# Substitutions in a minibinder against ribonuclease VapC

Target, ribonuclease VapC from Pseudomonadota: MRVSADSPALPAPPSIVIDTNIALDLLVFEDPAWAPLAAVLAAGELRWVATEPMRGELARVLRYPLIARRMAQRALELPAVLADFDARARLVEGVPKRAPYVCSDPDDQMFVDLAVAHRARLLSKDKAVLSMRKRLGTLGVAVQAAFEPLP

Starting binder, 69 residues: MLTPEEAREIMRALLRAMMRTKDAERILRLYALYERVYERYPGEATPEEDRRAYTRAYPVLRAADRRRR

Predicted starting complex, target first:
């Protein structure tokens, strides 16, 4: 269905930022723990936002031997995984402004920055990110290690 | 050649050792051994056990990759 320019705009779905480890769980491992998340993303009920550097990190980690082995076991090729990422995530323009709080894991700063800029949920299993839950909450960012549906 | 039961026990022992240590190099060595057994006997690790092993090793690999860059 297409909404014409003359219709009232529908509210945009809430945004979610997903760290690389969970992206691998979704795209490579198909971990059943994330099936509800996959369903709401497919239904357009949440908007997975990402940046080009995040896509670049995914591309790099897909070549790690432990990841490549799991991909081979599932007959997945790197370009196909990236195409799946591109189909499910929305790459936003530019790199967001640095958030006021620094993540102790420098590889995760870009996810924190994007989540703050978009007031998005942030899914991460990294303890460095999880320890920031209260601080990020003051900026409108809900940090979660598991997907929690809205009430 | 290992029996399936031996492979299962070895992978579980390697996983326990990976969880007990904080030494990054030891984690990577233990994971490399786990992977060698897993390749030959993939049905002998449950998906949950395999995910725990991967999850333990992944941050160490990521940090090592960052230093290489």
């Amino acid at each position: 269905m297409r909404v014409s320019a003359d219709s009232p705009a529908l509210p945009a779905p809430p945004s979610i930022v997903i760290d690389t480890n969970i992206a691998l769980d979704l795209l490579v491992f198909e971990d059943p723990a994330w099936a509800p998340l996959a369903a709401v993303l497919a239904a357009g009920e949440l908007r997975w936002v990402a940046t080009e550097p995040m896509r670049g990190e995914l591309a790099r980690v897909l070549r790690y031997p432990l990841i490549a082995r799991r991909m081979a076991q599932r007959a997945l090729e790197l370009p196909a995984v990236l195409a799946d990422f591109d189909a499910r995530a929305r790459l936003v323009e530019g790199v967001p402004k640095r958030a006021p709080y620094v993540c102790s894991d420098p590889d995760d700063q870009m996810f924190v920055d994007l989540a703050v800029a978009h007031r998005a949920r942030l899914l991460s299993k990294d303890k460095a990110v999880l320890s920031m839950r209260k601080r990020l909450g003051t900026l409108g960012v809900a940090v979660q290690a598991a997907f929690e549906p809205l009430p | 050649m290992l029996t399936p039961e031996e492979a299962r026990e070895i992978m579980r022992a390697l996983l326990r050792a990976m969880m007990r240590t904080k030494d990054a190099e030891r984690i990577l060595r233990l994971y490399a051994l786990y992977e060698r057994v897993y390749e030959r006997y993939p049905g002998e690790a449950t998906p949950e056990e395999d995910r725990r092993a991967y999850t333990r090793a992944y941050p160490v690999l990521r940090a090592a990759d960052r230093r290489r860059r």

The target site combined a largely nonpolar patch (L24, F29, V61, Y64, L66) with basic residues (R69, R70) and acidic ones (D25, D31, E57, D105, D107, D108). Binder helix 2 lay against target L66, R69 and R70, while helix 3 crossed the nonpolar patch and reached the acids. All structures and binding effects described here were predicted by computation, not measured. Residues belong to the binder unless marked as the target's, and each candidate was compared with the working design, the best one up to that point.

## 1. Positions 61 and 65

This candidate combined L to F at position 61 with D to G at position 65. L61 had touched target Y64 and L66, and D65 had hydrogen-bonded to that tyrosine. The predicted outcome was a less stable complex, and the starting design stayed. No reliable pose emerged to explain why.

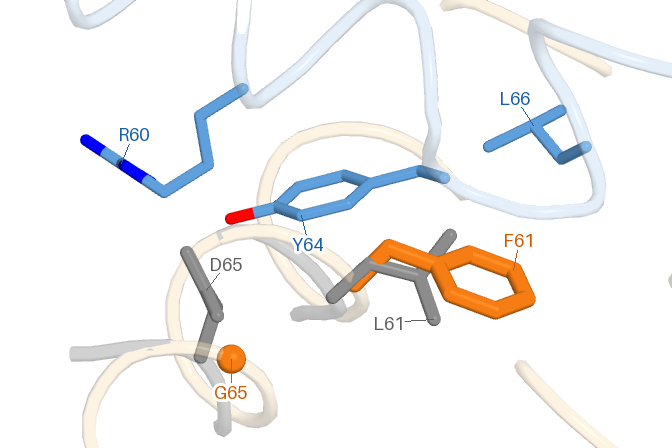
L to F at position 61 and D to G at position 65 near target R60, Y64 and L66, with old side chains gray, new ones orange and target residues blue. Only one of the repeated predictions is pictured each time, with dashes for its possible hydrogen bonds; the text counts only contacts that most of the models share.

## 2. Position 58

Y to M at position 58 replaced a ring resting against target N21, L24, V61 and Y64. Per the model, binding stayed about level, so tyrosine remained. Methionine reached only target V61 and Y64; gains elsewhere, such as Y34 against target L66, may have compensated.

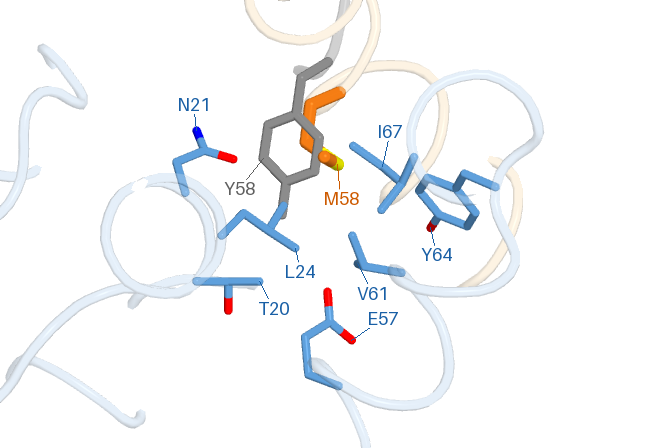
Y to M at position 58, with target N21, L24, V61 and Y64.

## 3. Positions 31 and 62

Y to W at position 31 accompanied R to L at position 62. Y31 had touched target L66, and R62 had formed salt bridges with target E57, D107 and D108. Our model estimated that the pair diminished binding, and it was dropped. The binder could not be placed confidently, leaving lost charge pairing only a possible cause.

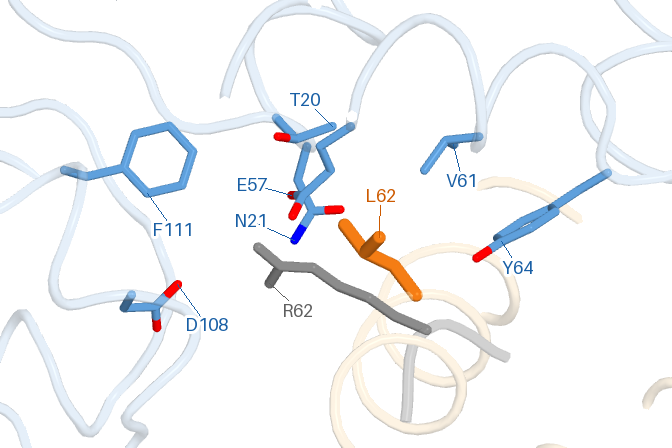
R to L at position 62, with target E57, V61 and D108.

## 4. Positions 38 and 62

Y to D at position 38 accompanied R to K at position 62. Y38 had leaned on target R70 and Q73, while R62 had paired with target E57, D107 and D108. With both applied, predicted binding was greatly enhanced, and this became the working design.

D38 touched target L66 and formed a salt bridge with target R69, while K62 paired with target D105, D108 and D126. An acid facing the basic region and a base facing the acids plausibly suited the site, although neither substitution was tested alone.

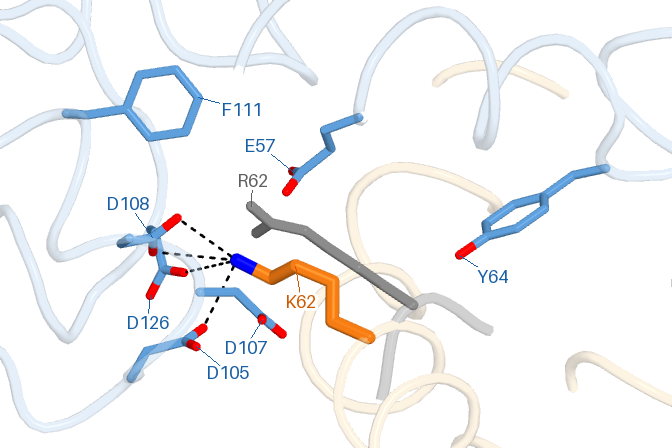
R to K at position 62, with target E57, D105, D107, D108 and D126.

## 5. Positions 38 and 39

D to N at position 38 and E to Q at position 39 turned acids into amides. D38 had paired with target R69, which E39 also touched. The computed outcome was a strongly destabilized complex, and both acids stayed. N38 met that arginine without a salt bridge and Q39 only grazed it, suggesting that negative charge mattered here.

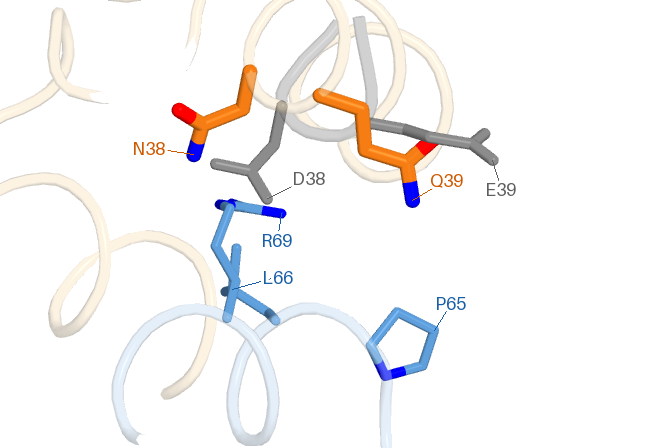
D to N at position 38 and E to Q at position 39, with target P65, L66 and R69.

## 6. Positions 55 and 61

T to E at position 55 came with L to F at position 61. T55 had contacted target N21, and L61 target Y64. Per the model, binding moved sharply downward, and neither was kept. E55 paired with target K125 but approached the like-charged target D25, while F61 spread across target Y64, P65 and L66. Repulsion, added bulk or both could have been responsible.

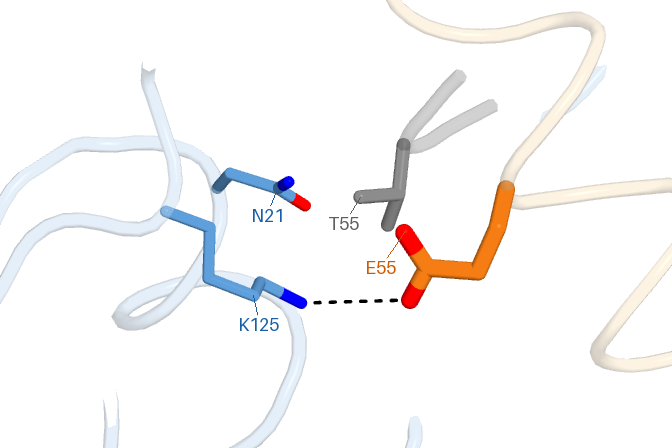
T to E at position 55, with target N21 and K125.

## 7. Position 69

R to W at position 69 replaced the binder's last residue, which had sat near the like-charged target R60. Our model estimated that this diminished binding, so arginine stayed. Tryptophan found no lasting partner, and the contacts did not explain the decline.

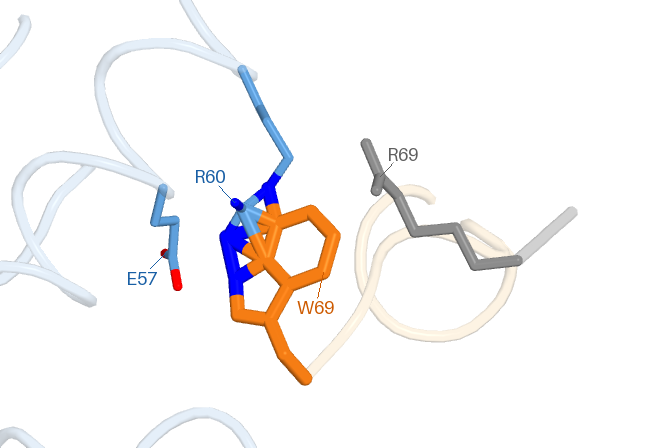
R to W at position 69 near target E57 and R60, with the old binder laid onto the new pose.

## 8. Position 47

P to W at position 47 enlarged a helix 3 residue that had rested against target R70. With it applied, modelled binding was much reduced, and proline stayed. Tryptophan met target F29 and R74 instead. Those contacts apparently could not replace proline's fit or its constraint on the backbone.

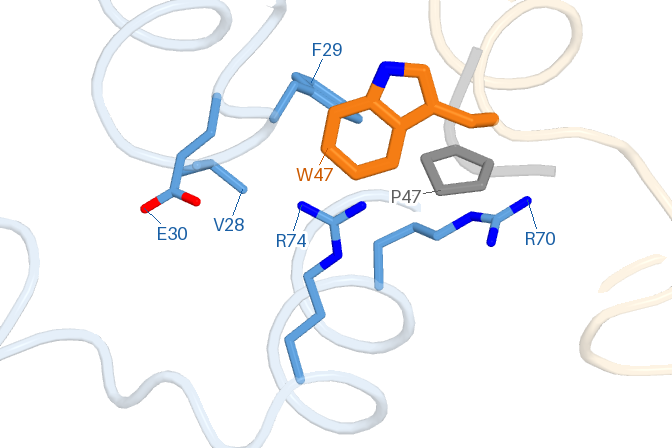
P to W at position 47, with target F29, R70 and R74.

## 9. Position 51

R to V at position 51 replaced a side chain that had touched target F29 and formed salt bridges with target D25 and D31. The predicted outcome was a far less stable complex, and the candidate was dropped. Valine retained only target F29, probably because a short nonpolar group could not engage the acids.

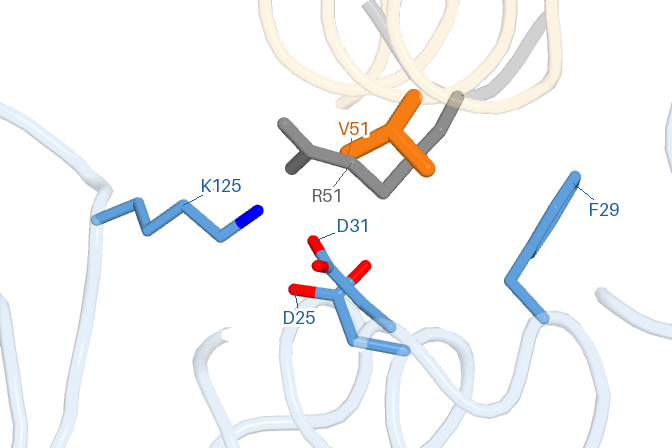
R to V at position 51, with target D25, F29 and D31.

## 10. Positions 35 and 69

E to D at position 35 came with R to L at position 69. E35 had touched target P65 and paired with target R69; binder R69 had lain near target R60. Per the model, binding fell steeply, and neither was kept. The shorter D35 preserved the salt bridge but lost target P65, while L69 made no steady contact. Either substitution could have contributed.

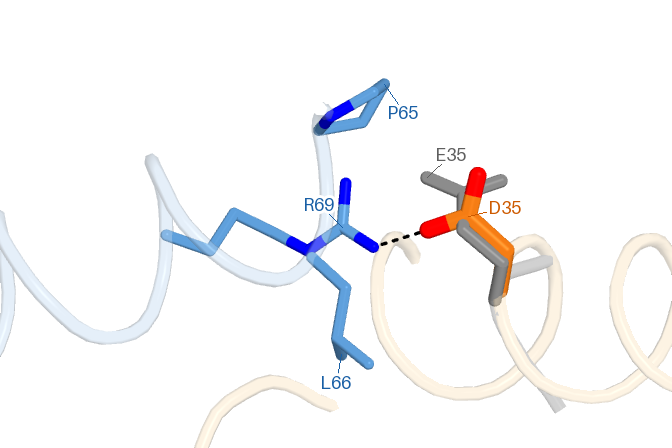
E to D at position 35, with target P65, L66 and R69.

## 11. Position 65

D to I at position 65 replaced a residue that had touched and hydrogen-bonded to target Y64. Our model estimated that binding diminished greatly, so aspartate stayed. Isoleucine had no persistent contact, and E35 lost its bonds to target R69. The tyrosine likely favored a polar partner here.

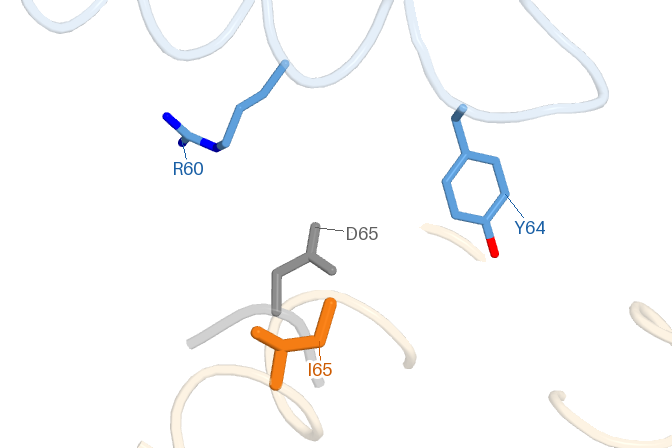
D to I at position 65, with target R60 and Y64.

## 12. Position 58

Y to L at position 58 replaced a tyrosine that by now touched target T20, N21, V61 and Y64 and hydrogen-bonded to target E57. With leucine in place, predicted binding was enhanced, and this became the working design.

L58 retained target N21, V61 and Y64. Elsewhere, D38 gained a salt bridge with target R70, and E35 gained a hydrogen bond to the backbone of target L66 while losing its own salt bridge. Compact, branched leucine may have let the helices settle differently. Methionine had brought no clear gain, though in an earlier design.

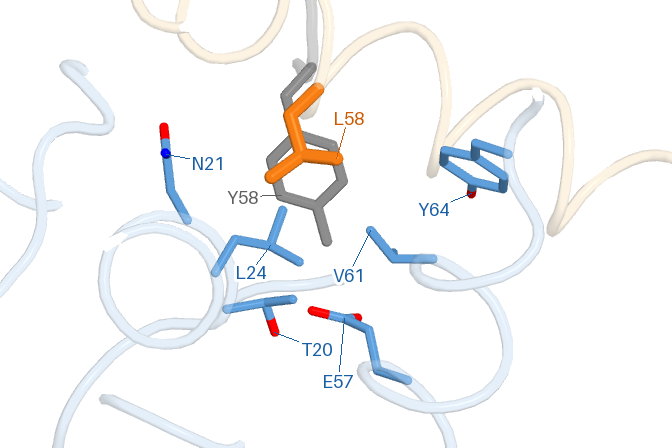
Y to L at position 58, with target N21, E57, V61 and Y64.

## 13. Position 55

T to D at position 55 altered a residue that had hydrogen-bonded to target N21 and touched target K125. The computed outcome was a destabilized complex, and threonine stayed. Aspartate kept both contacts and added a salt bridge with the lysine, so the contacts did not explain the result. As with glutamate earlier, stripping water from a charged group may have cost more than pairing returned.

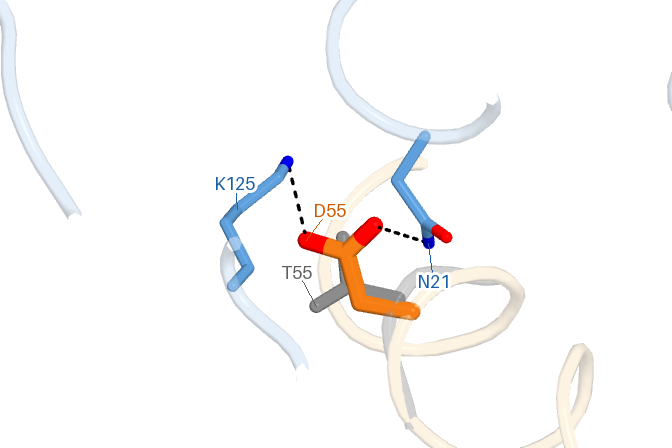
T to D at position 55, with target N21 and K125.

## 14. Positions 54 and 69

Y to F at position 54 accompanied R to Q at position 69. Y54 had lain against target N21, L24 and F29 and hydrogen-bonded to target D25; binder R69 had touched target R60. Per the model, binding moved downward, and the pair was dropped. F54 shifted toward target V61, Y64 and I67, and Q69 lacked a stable partner. The missing hydroxyl may have mattered, but its effect was not isolated.

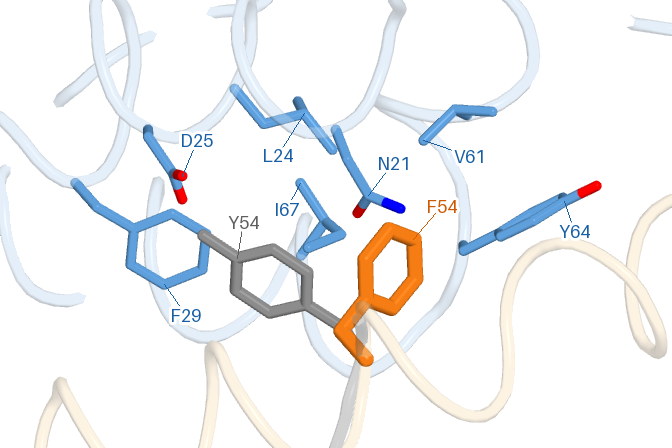
Y to F at position 54, with target L24, D25, F29, Y64 and I67.

## 15. Positions 35 and 69

E to R at position 35 and R to E at position 69 reversed both charges. E35 had contacted target P65, L66 and R69, and binder R69 target R60. Our model estimated a large loss of binding, and neither was kept. R35 held only target P65, E69 made no steady contact, and D38 lost its bridge to target R70. A positive charge beside the target's arginines was one plausible cause.

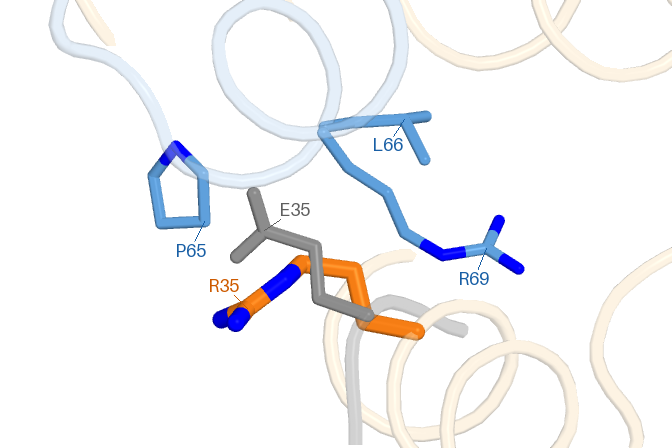
E to R at position 35, with target P65, L66 and R69.

## 16. Position 61

L to F at position 61, where leucine had touched target Y64, was now made alone. With it applied, predicted binding was much reduced, and leucine stayed. Phenylalanine still met the tyrosine, but E35 lost contacts with target L66 and R69, suggesting that the ring disturbed the seating of helix 2.

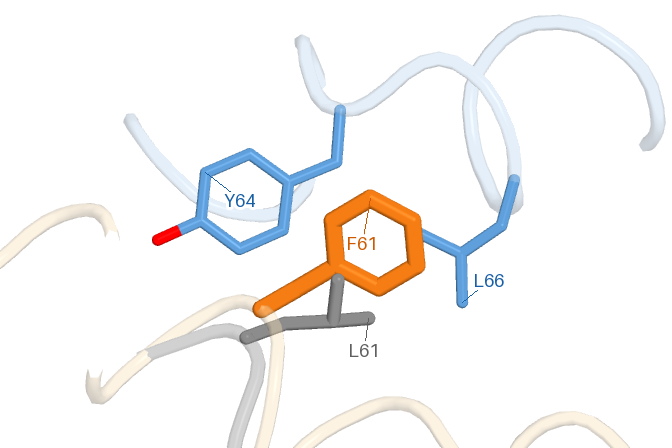
L to F at position 61, with target Y64 and L66.

## 17. Positions 59 and 62

P to A at position 59 came with K to T at position 62. P59 had only brushed target D105 and D126, whereas K62 by now paired with target E57 and D108. The predicted outcome was strong destabilization, and both were dropped. No dependable pose was obtained; loss of lysine's charge was a plausible but unconfirmed reason.

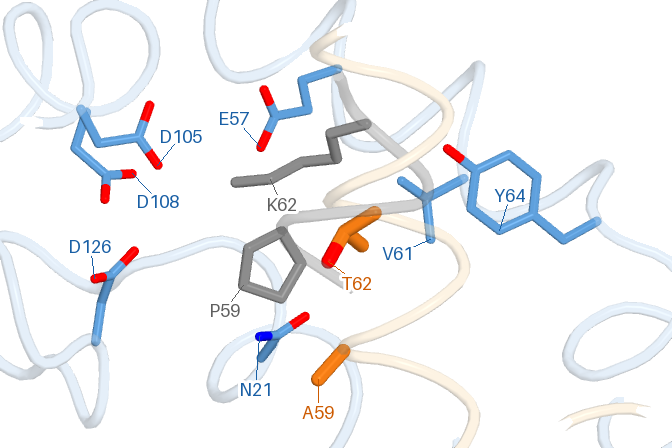
K to T at position 62 and P to A at position 59, with target E57, D105, D108 and D126.

## 18. Position 51

R to Q at position 51 replaced an arginine paired with target D31. Per the model, binding moved neither clearly up nor down, and arginine remained. Glutamine hydrogen-bonded to target D25 and D31 and touched target F29. Unlike valine, it apparently offered polar contacts that could stand in for the salt bridge.

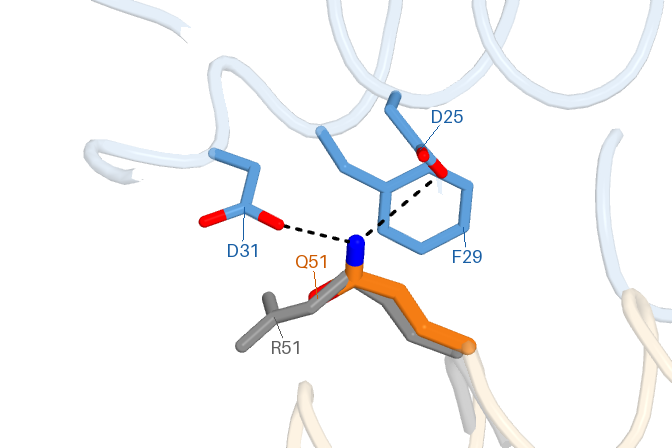
R to Q at position 51, with target D25, F29 and D31.

## The final design and what the target favored

The best design was candidate 12: MLTPEEAREIMRALLRAMMRTKDAERILRLYALYERVDERYPGEATPEEDRRAYTRALPVLKAADRRRR

It carried Y to D at position 38, Y to L at position 58 and R to K at position 62. It was predicted to bind far better than the starting design, with a confidently modelled interface.

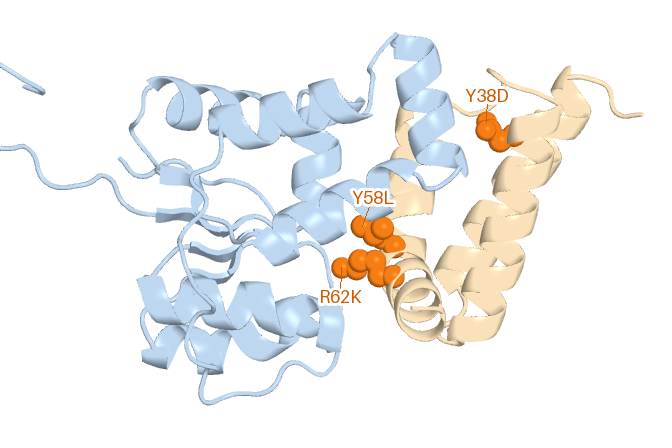
The final complex, with the target pale blue, the binder pale orange and side chains that differ from the start as orange spheres.

On helix 2, the predictions favored acids facing the region around target R69 and R70: E35, D38 and E39, though all were tested only in combinations. On helix 3, they favored leucines at positions 58 and 61 against target Y64, with D65 hydrogen-bonding to it. Position 51 suited a long polar side chain, arginine or glutamine, near target D25 and D31, and position 55 suited neutral threonine. Paired substitutions also pointed, less firmly, to tyrosine at position 54 and a positive charge at position 62 among the target's acids.

The predictions argued against phenylalanine at position 61, tryptophan at 47, acids at 55, and nonpolar replacements at 51 or 65. Every candidate that replaced binder R69 also fared worse, despite that residue's like-charged neighbor on the target. Neither adding a salt bridge nor removing an apparent repulsion guaranteed better predicted binding.